A proline closes one exposed loop of this target, a rigid, nonpolar knuckle with an isoleucine just before it and a charged pair just before that. The target is a DUF370 domain-containing protein from a Clostridiaceae bacterium, and the chain considered here may be one domain of it.

Target sequence: MAMYVNIGADIVMSAKNIIGVFDLDLLSAESVQPTNLKLLKMYEDSGFLHIIGDKIPRMAVLTLTGVWLSPLSPETLRQRLEKS

The proline is P57, and its loop runs G53, D54, K55, I56. Around it the surface is largely greasy: L24 and L27 on one side, L37 and L40 on a helix, I51 and L69 on strands. Charge sits at the edges, with E30 in a loop and K41 and E44 on the helix. A binder here has to cover oily patches while respecting the polar groups and exposed backbone between them.

The binder is a nanobody, a single antibody domain that meets its target mainly through three loops, CDR1, CDR2 and CDR3. Its residues are numbered sequentially along the chain, not by an antibody scheme.

Starting nanobody: QVQLQESGGGLVQPGGSLRLSCAASGRNSFSLFAGWFRQAPGKGREFVASIISNNGRTDYTDSVKGRFTISRDNAKNTMYLQMNNLKPEDTATYYCARTLLTLNPRDEDEYDHWGQGTQVTVSS

Predicted complex (target, then binder):
Amino acid sequence: MAMYVNIGADIVMSAKNIIGVFDLDLLSAESVQPTNLKLLKMYEDSGFLHIIGDKIPRMAVLTLTGVWLSPLSPETLRQRLEKS
Amino acid sequence: QVQLQESGGGLVQPGGSLRLSCAASGRNSFSLFAGWFRQAPGKGREFVASIISNNGRTDYTDSVKGRFTISRDNAKNTMYLQMNNLKPEDTATYYCARTLLTLNPRDEDEYDHWGQGTQVTVSS
Repeated sequence: MAMYVNIGADIVMSAKNIIGVFDLDLLSAESVQPTNLKLLKMYEDSGFLHIIGDKIPRMAVLTLTGVWLSPLSPETLRQRLEKS
Repeated sequence: QVQLQESGGGLVQPGGSLRLSCAASGRNSFSLFAGWFRQAPGKGREFVASIISNNGRTDYTDSVKGRFTISRDNAKNTMYLQMNNLKPEDTATYYCARTLLTLNPRDEDEYDHWGQGTQVTVSS
């Protein structure tokens, strides 16, 4: 049976849809752009970037349906996934 | 709709200091990238400083490094520019700006929300 997890603001999805998670606190404004920022921008430009809630996002959750920016930390998501 | 309001501009002598504020209001007003730009009369708007909201990493144009400090109070949804050791060439209208994501925070065309500007005049 597939495990379900809340990724913030009542957005619940099957854990098997989660491809990856990365920490937005590691973004850089320097001239050499990190690969994760380019990925996020590509999803935004294509219309598949989703913002969860009103608070500053702490993580980006890469899923089969796009990328979700969540105010939850990567550690919080990891803990929720472990309680399954 | 997001609204940005600058404040703190004024007239100051060379060597003086000013602190600019940029308060954001409206729902969904958080963005990951924010910055200050300035425009002197008859010139184009130029990059001054930027900050990434979630980690506080900053960038500055060379002419202001060591003199200007950008910061952010995420609880107040307010960005600041502390300007020390001001020079006549710093005279300009200063604008704050925000966007969700950009690969080039120095490029004014990347920002989708702008304030109306506050005047800073450094008289010799």

In CDR1, F30 lies against D54, K55 and I56, L32 against P57, and F33 against L37. In CDR2, I52 covers L27 and S28, while the side chains of N54 and N55 hydrogen-bond to the target's backbone, N54 at L24 and N55 at D25 and L27. CDR3 brings L100 to I51, L101 to L40, K41 and E44, L103 to L37 and K38, and P105 to A29. The framework residue N74 touches I56. Every structure and every verdict on binding below is computed; none is measured.

The first design carries L32P, in CDR1. The leucine it replaces rests on the target's P57. With the working design, here the starting nanobody, as the baseline, L32P is predicted to lower affinity for the target, and by a wide margin. The model finds no placement for P32 that it trusts, so there are no new contacts to read. A likely reason is that proline is smaller and more rigid than leucine, and fills the space over P57 less well. The starting nanobody remains the working design.

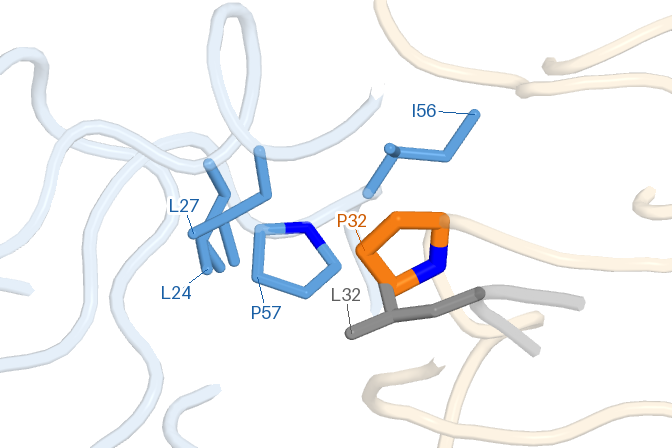
Close-up of L32P near L24, L27, I56 and P57, with the old side chain gray, the new one orange and the target's residues blue. The close-ups each come from a single predicted structure, whose polar contacts are dashed; a bond that most other predictions lack is treated as absent in the text.

The second design joins F30V in CDR1 to I52V in CDR2. F30 spreads over D54, K55 and I56; I52 covers L27 and S28. F30V + I52V is expected to improve binding, and both replacements pass into the working design. V30 now sits against I51, D54 and P57, while V52 keeps no steady contact. Elsewhere, the backbone of L101 gains a hydrogen bond to K41, and the binder's D112 comes near E44, a like charge. The compact V30 may suit the nonpolar I51 and P57, but the pair alone cannot show which replacement matters.

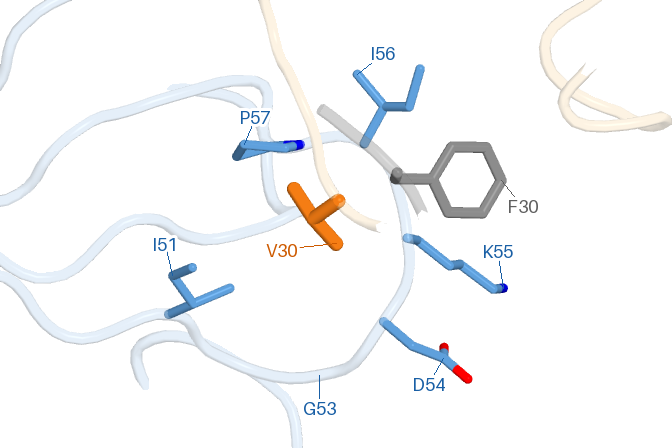
Close-up of F30V + I52V, with I51, D54, I56 and P57 among the target residues drawn.

The third design, F33I + L100F, alters CDR1 and CDR3 together. F33 lies on L37, and L100 on I51 and L69. Toward the target, this variant is predicted to be much the weaker binder of the two, and the working design stands. Neither new side chain is placed with confidence. Exchanging an aromatic ring for a branched chain at one site, and the reverse at the other, may upset both fits, but the pair does not say where the trouble lies.

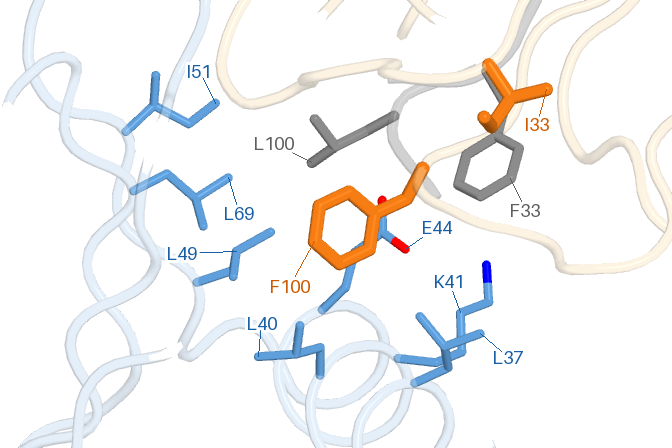
Close-up of F33I + L100F, with L37, L40, I51 and L69 among the target residues drawn.

The fourth design makes L100F alone, leaving F33 in place. L100 again starts out against I51 and L69. One would expect this variant, compared with the working design, to bind the target far more weakly, so L100 is kept. The model cannot settle F100 into a reliable position. Phenylalanine is bulkier than leucine, and the space beside I51 and L69 may not admit it. Since this replacement is costly by itself, the previous design says little about F33I.

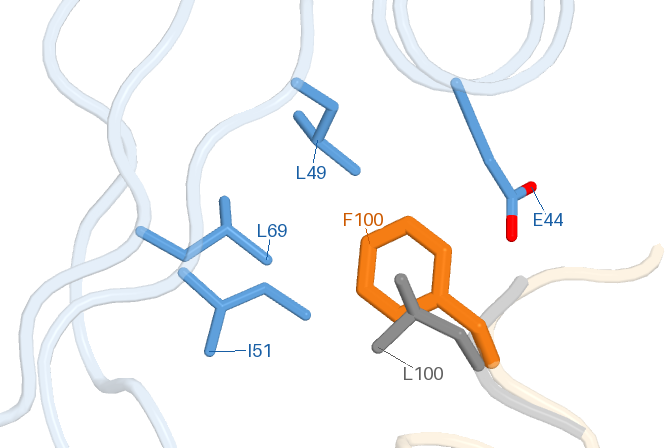
Close-up of L100F, with E44, L49, I51 and L69 of the target.

The fifth design combines L32D in CDR1 with P105I in CDR3. In the working design L32 touches I56 and P57, and P105 touches A29. Given L32D + P105I, the model would expect binding that is greatly diminished, and neither replacement is adopted. No dependable contacts emerge for D32 or I105. A charged aspartate is a poor match for nonpolar I56 and P57, which may contribute, though the share belonging to P105I is unknown.

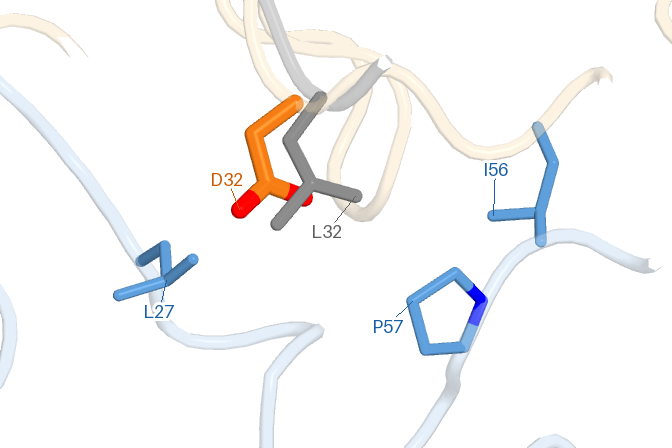
Close-up of L32D, laid onto the earlier design's pose, with L27, I56 and P57 of the target.

The sixth design pairs F33G with L101I. F33 covers L37; L101 reaches L40, K41 and E44, and its backbone hydrogen-bonds to K41. The computed annotation for F33G + L101I is affinity-reducing, a plain loss, and the working design is unchanged. G33 has no steady contact, while I101 holds L40 and K41 but leaves E44. The whole pose shifts: N55 loses its bond to the backbone of L27, R57 its salt bridge with E30, and L100 its contact with L69. Glycine has no side chain with which to cover L37, a probable part of the loss that cannot be separated from L101I.

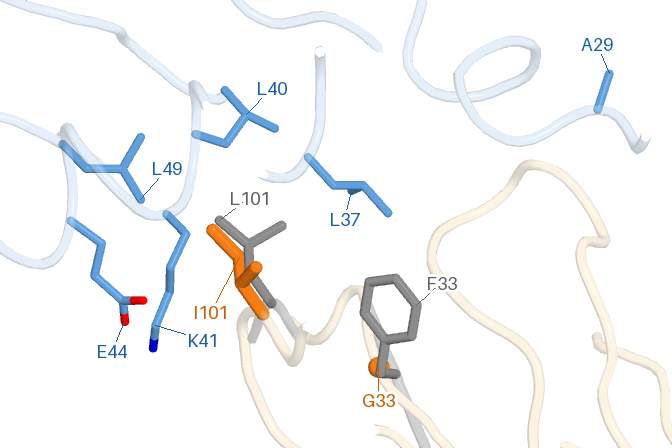
Close-up of F33G + L101I, with L37, L40, K41 and E44 among the target residues drawn.

The seventh design is N55R, in CDR2. The side chain of N55 hydrogen-bonds to the backbone of D25 and L27. With the working design as the baseline, N55R is predicted to keep affinity for the target about where it was, and N55 is retained. R55 merely grazes D25; N54 loses its contact with L24 and its bond to the backbone of P57, and R57 its salt bridge with E30. These losses would suggest a penalty, so the contacts do not explain the even result.

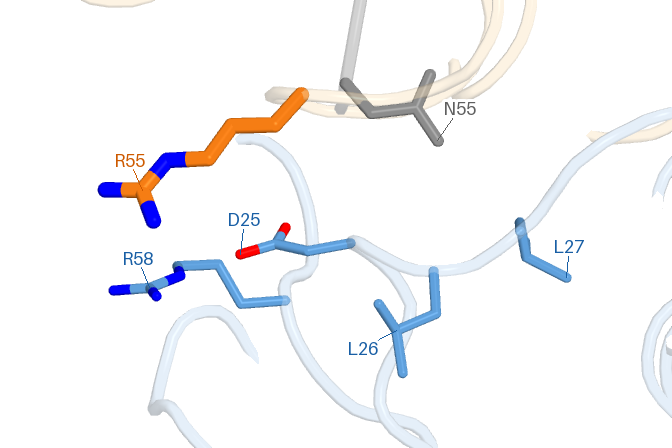
Close-up of N55R, with D25, L26, L27 and R58 of the target.

The eighth design is T102S, in CDR3, where the threonine makes only slight contact with L37. T102S is expected to leave binding roughly as is, and the threonine stays. S102 meets L37 just as lightly. Nearby, L103 gains contact with K41 while the backbone of L101 gives up its hydrogen bond there. Serine is a slightly smaller side chain with the same hydroxyl group, so a small effect at this lightly used position is plausible.

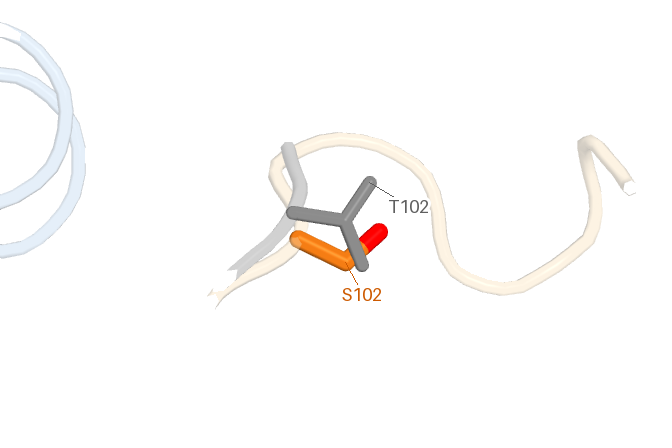
Close-up of T102S, with no target residue near enough to be drawn.

The ninth design is N104D, also in CDR3. N104 has no steady contact with the target. Toward the target, the variant is predicted to be neither appreciably stronger nor weaker, and it is not carried forward. D104 has no steady contact either. The replacement adds a negative charge, but apparently too far from the target to matter much.

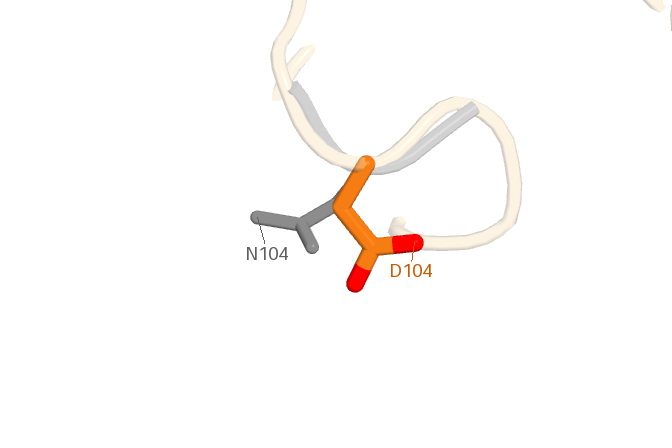
Close-up of N104D, with no target residue near enough to be drawn.

The tenth design is N54I, in CDR2. N54 rests on L24, and its side chain hydrogen-bonds to the backbone of P57. One would expect the N54I variant to bind the target about as tightly as the working design, which keeps its asparagine. I54 lies against L24, D25 and I56. Added nonpolar contact may roughly offset the lost hydrogen bond.

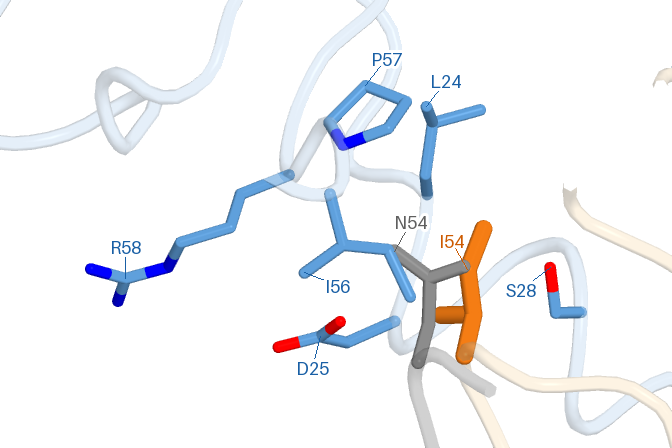
Close-up of N54I, with L24, D25, I56 and P57 among the target residues drawn.

The eleventh design returns to CDR1 with F33Q alone. F33 covers L37. Given F33Q, the model would expect binding that is diminished, plainly though not drastically, and F33 is retained. Q33 finds no steady contact; R57 also loses its salt bridge with E30, and L101 its contact with E44. A polar glutamine is probably a poor substitute for an aromatic ring over nonpolar L37.

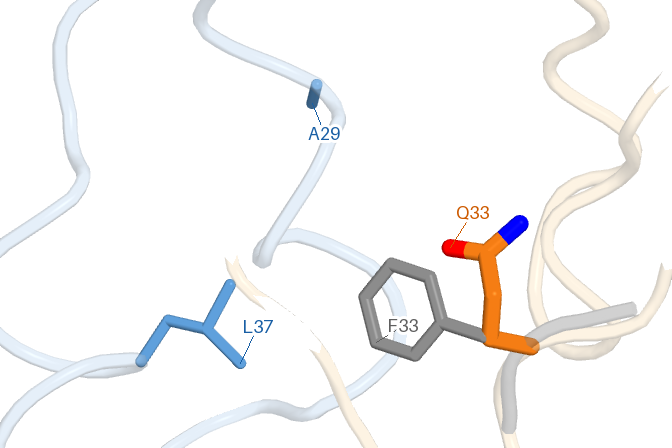
Close-up of F33Q, with A29 and L37 of the target.

The twelfth design is N54V. As before, N54 touches L24 and bonds to the backbone of P57. The computed annotation for N54V is affinity-enhancing, and V54 joins V30 and V52 in the working design. V54 covers L24 and I56, and N55 gains contact with D25, while R57 loses its salt bridge with E30. A nonpolar side chain suits L24 and I56, but isoleucine offers that too, so the contacts do not settle why valine ranks higher.

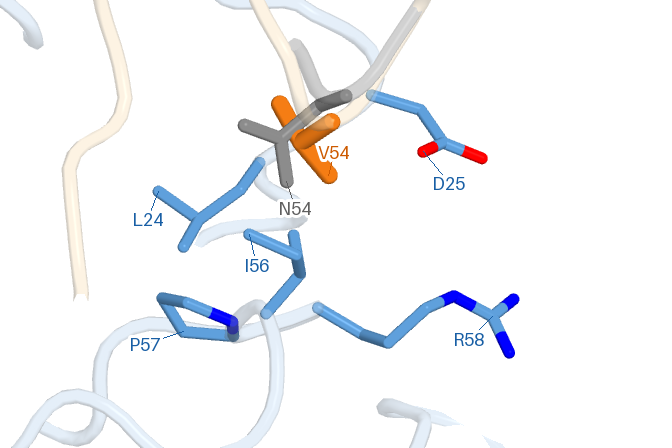
Close-up of N54V, with L24, D25, I56 and P57 among the target residues drawn.

The thirteenth design is L101E, in CDR3. L101 now touches L37, L40, K41 and E44, and its backbone bonds to K41. With the working design as the baseline, L101E is predicted to lower affinity for the target severely, and L101 stays. No trustworthy placement of E101 results. A negative charge is ill suited to nonpolar L37 and L40 and would meet a like charge in E44, a likely reason even with K41 close by.

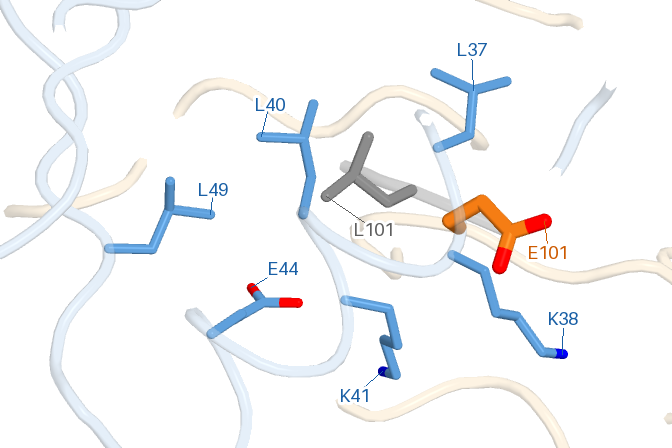
Close-up of L101E, with L37, L40, K41 and E44 among the target residues drawn.

The fourteenth design, L32F + L101Q, changes two leucines at once. L32 touches L27 and P57; L101 has the contacts just described. L32F + L101Q is expected to weaken binding badly, and both leucines are kept. The model commits to no position for F32 or Q101. Extra bulk at one site and polarity at the other could each disturb the fit, and the pair leaves their shares unresolved.

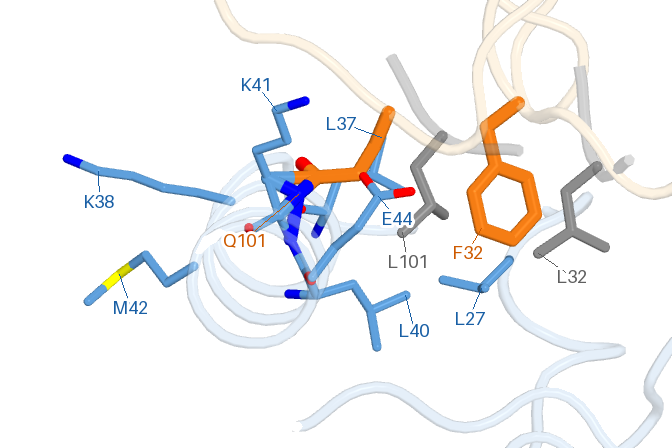
Close-up of L32F + L101Q, with L27, L37, L40 and K41 among the target residues drawn.

The fifteenth design is V52I, which restores the starting residue in CDR2. V52 only brushes L27. Toward the target, the variant is predicted to be the stronger binder, and I52 enters the working design beside V30 and V54. I52 settles against L27, although L101 loses its contact with L37. The larger nonpolar side chain probably covers L27 better.

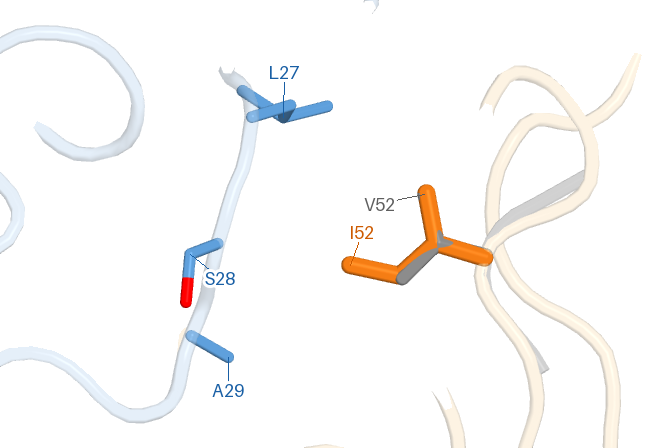
Close-up of V52I, with L27, S28 and A29 of the target.

The sixteenth design is N55K. The side chain of N55 bonds to the backbone of L24, D25 and L27 and also touches D25. One would expect the N55K variant, compared with the working design, to bind the target far more weakly, and N55 is kept. K55 only skims D25, while F33 loses L27 and V54 loses L24. Lysine's longer, charged side chain may not replace asparagine's bonds, yet N55R gives up similar bonds at little predicted cost in an earlier setting, so the explanation is incomplete.

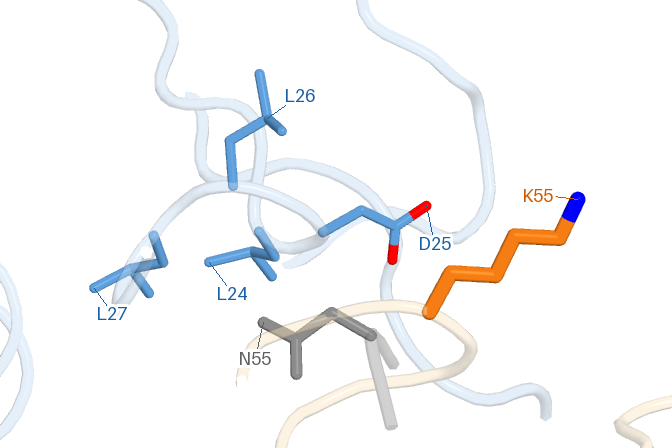
Close-up of N55K, with L24, D25, L26 and L27 of the target.

The best design overall is therefore the one reached with V52I. It differs from the starting nanobody by F30V and N54V, and is predicted to bind far better than that starting point.

Final nanobody: QVQLQESGGGLVQPGGSLRLSCAASGRNSVSLFAGWFRQAPGKGREFVASIISVNGRTDYTDSVKGRFTISRDNAKNTMYLQMNNLKPEDTATYYCARTLLTLNPRDEDEYDHWGQGTQVTVSS

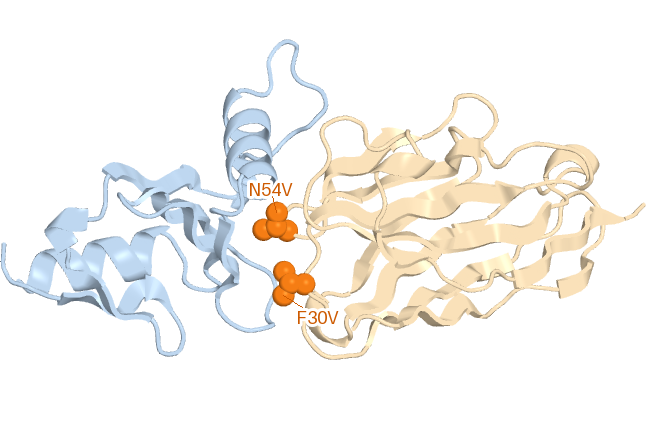
The whole final complex, target pale blue and binder pale orange, with the side chains that differ from the start, V30 and V54, as orange spheres.

What this target appears to want is a mostly nonpolar surface, closely matched in size, with a few polar contacts to its backbone. In CDR3, the predictions favor leucine at 100, against I51 and L69, where phenylalanine alone is very costly. They also favor leucine at 101, beside L40, K41 and E44: glutamate alone is very costly there, while isoleucine and glutamine are seen only in losing pairs. In CDR1, leucine at 32 suits P57; proline alone fails badly in the model, and aspartate and phenylalanine are tested only in company. Phenylalanine at 33 covers L27 and L37, and glutamine there is predicted to weaken binding.

Valine at 30 belongs to an improving pair. Because restoring isoleucine at 52 later helps, the benefit of that pair more likely comes from V30, though the background had changed by then. In CDR2, the predictions favor isoleucine at 52 over L27, and valine at 54 over L24 and I56, with isoleucine at 54 about level with asparagine. Asparagine at 55 is the polar anchor to keep: lysine is predicted to be very harmful in the later design, even though arginine is roughly neutral in the earlier one. Positions 102 and 104 tolerate the small changes tried. The main things to avoid are charge or polarity over the leucines, and extra bulk beside I51 and L69.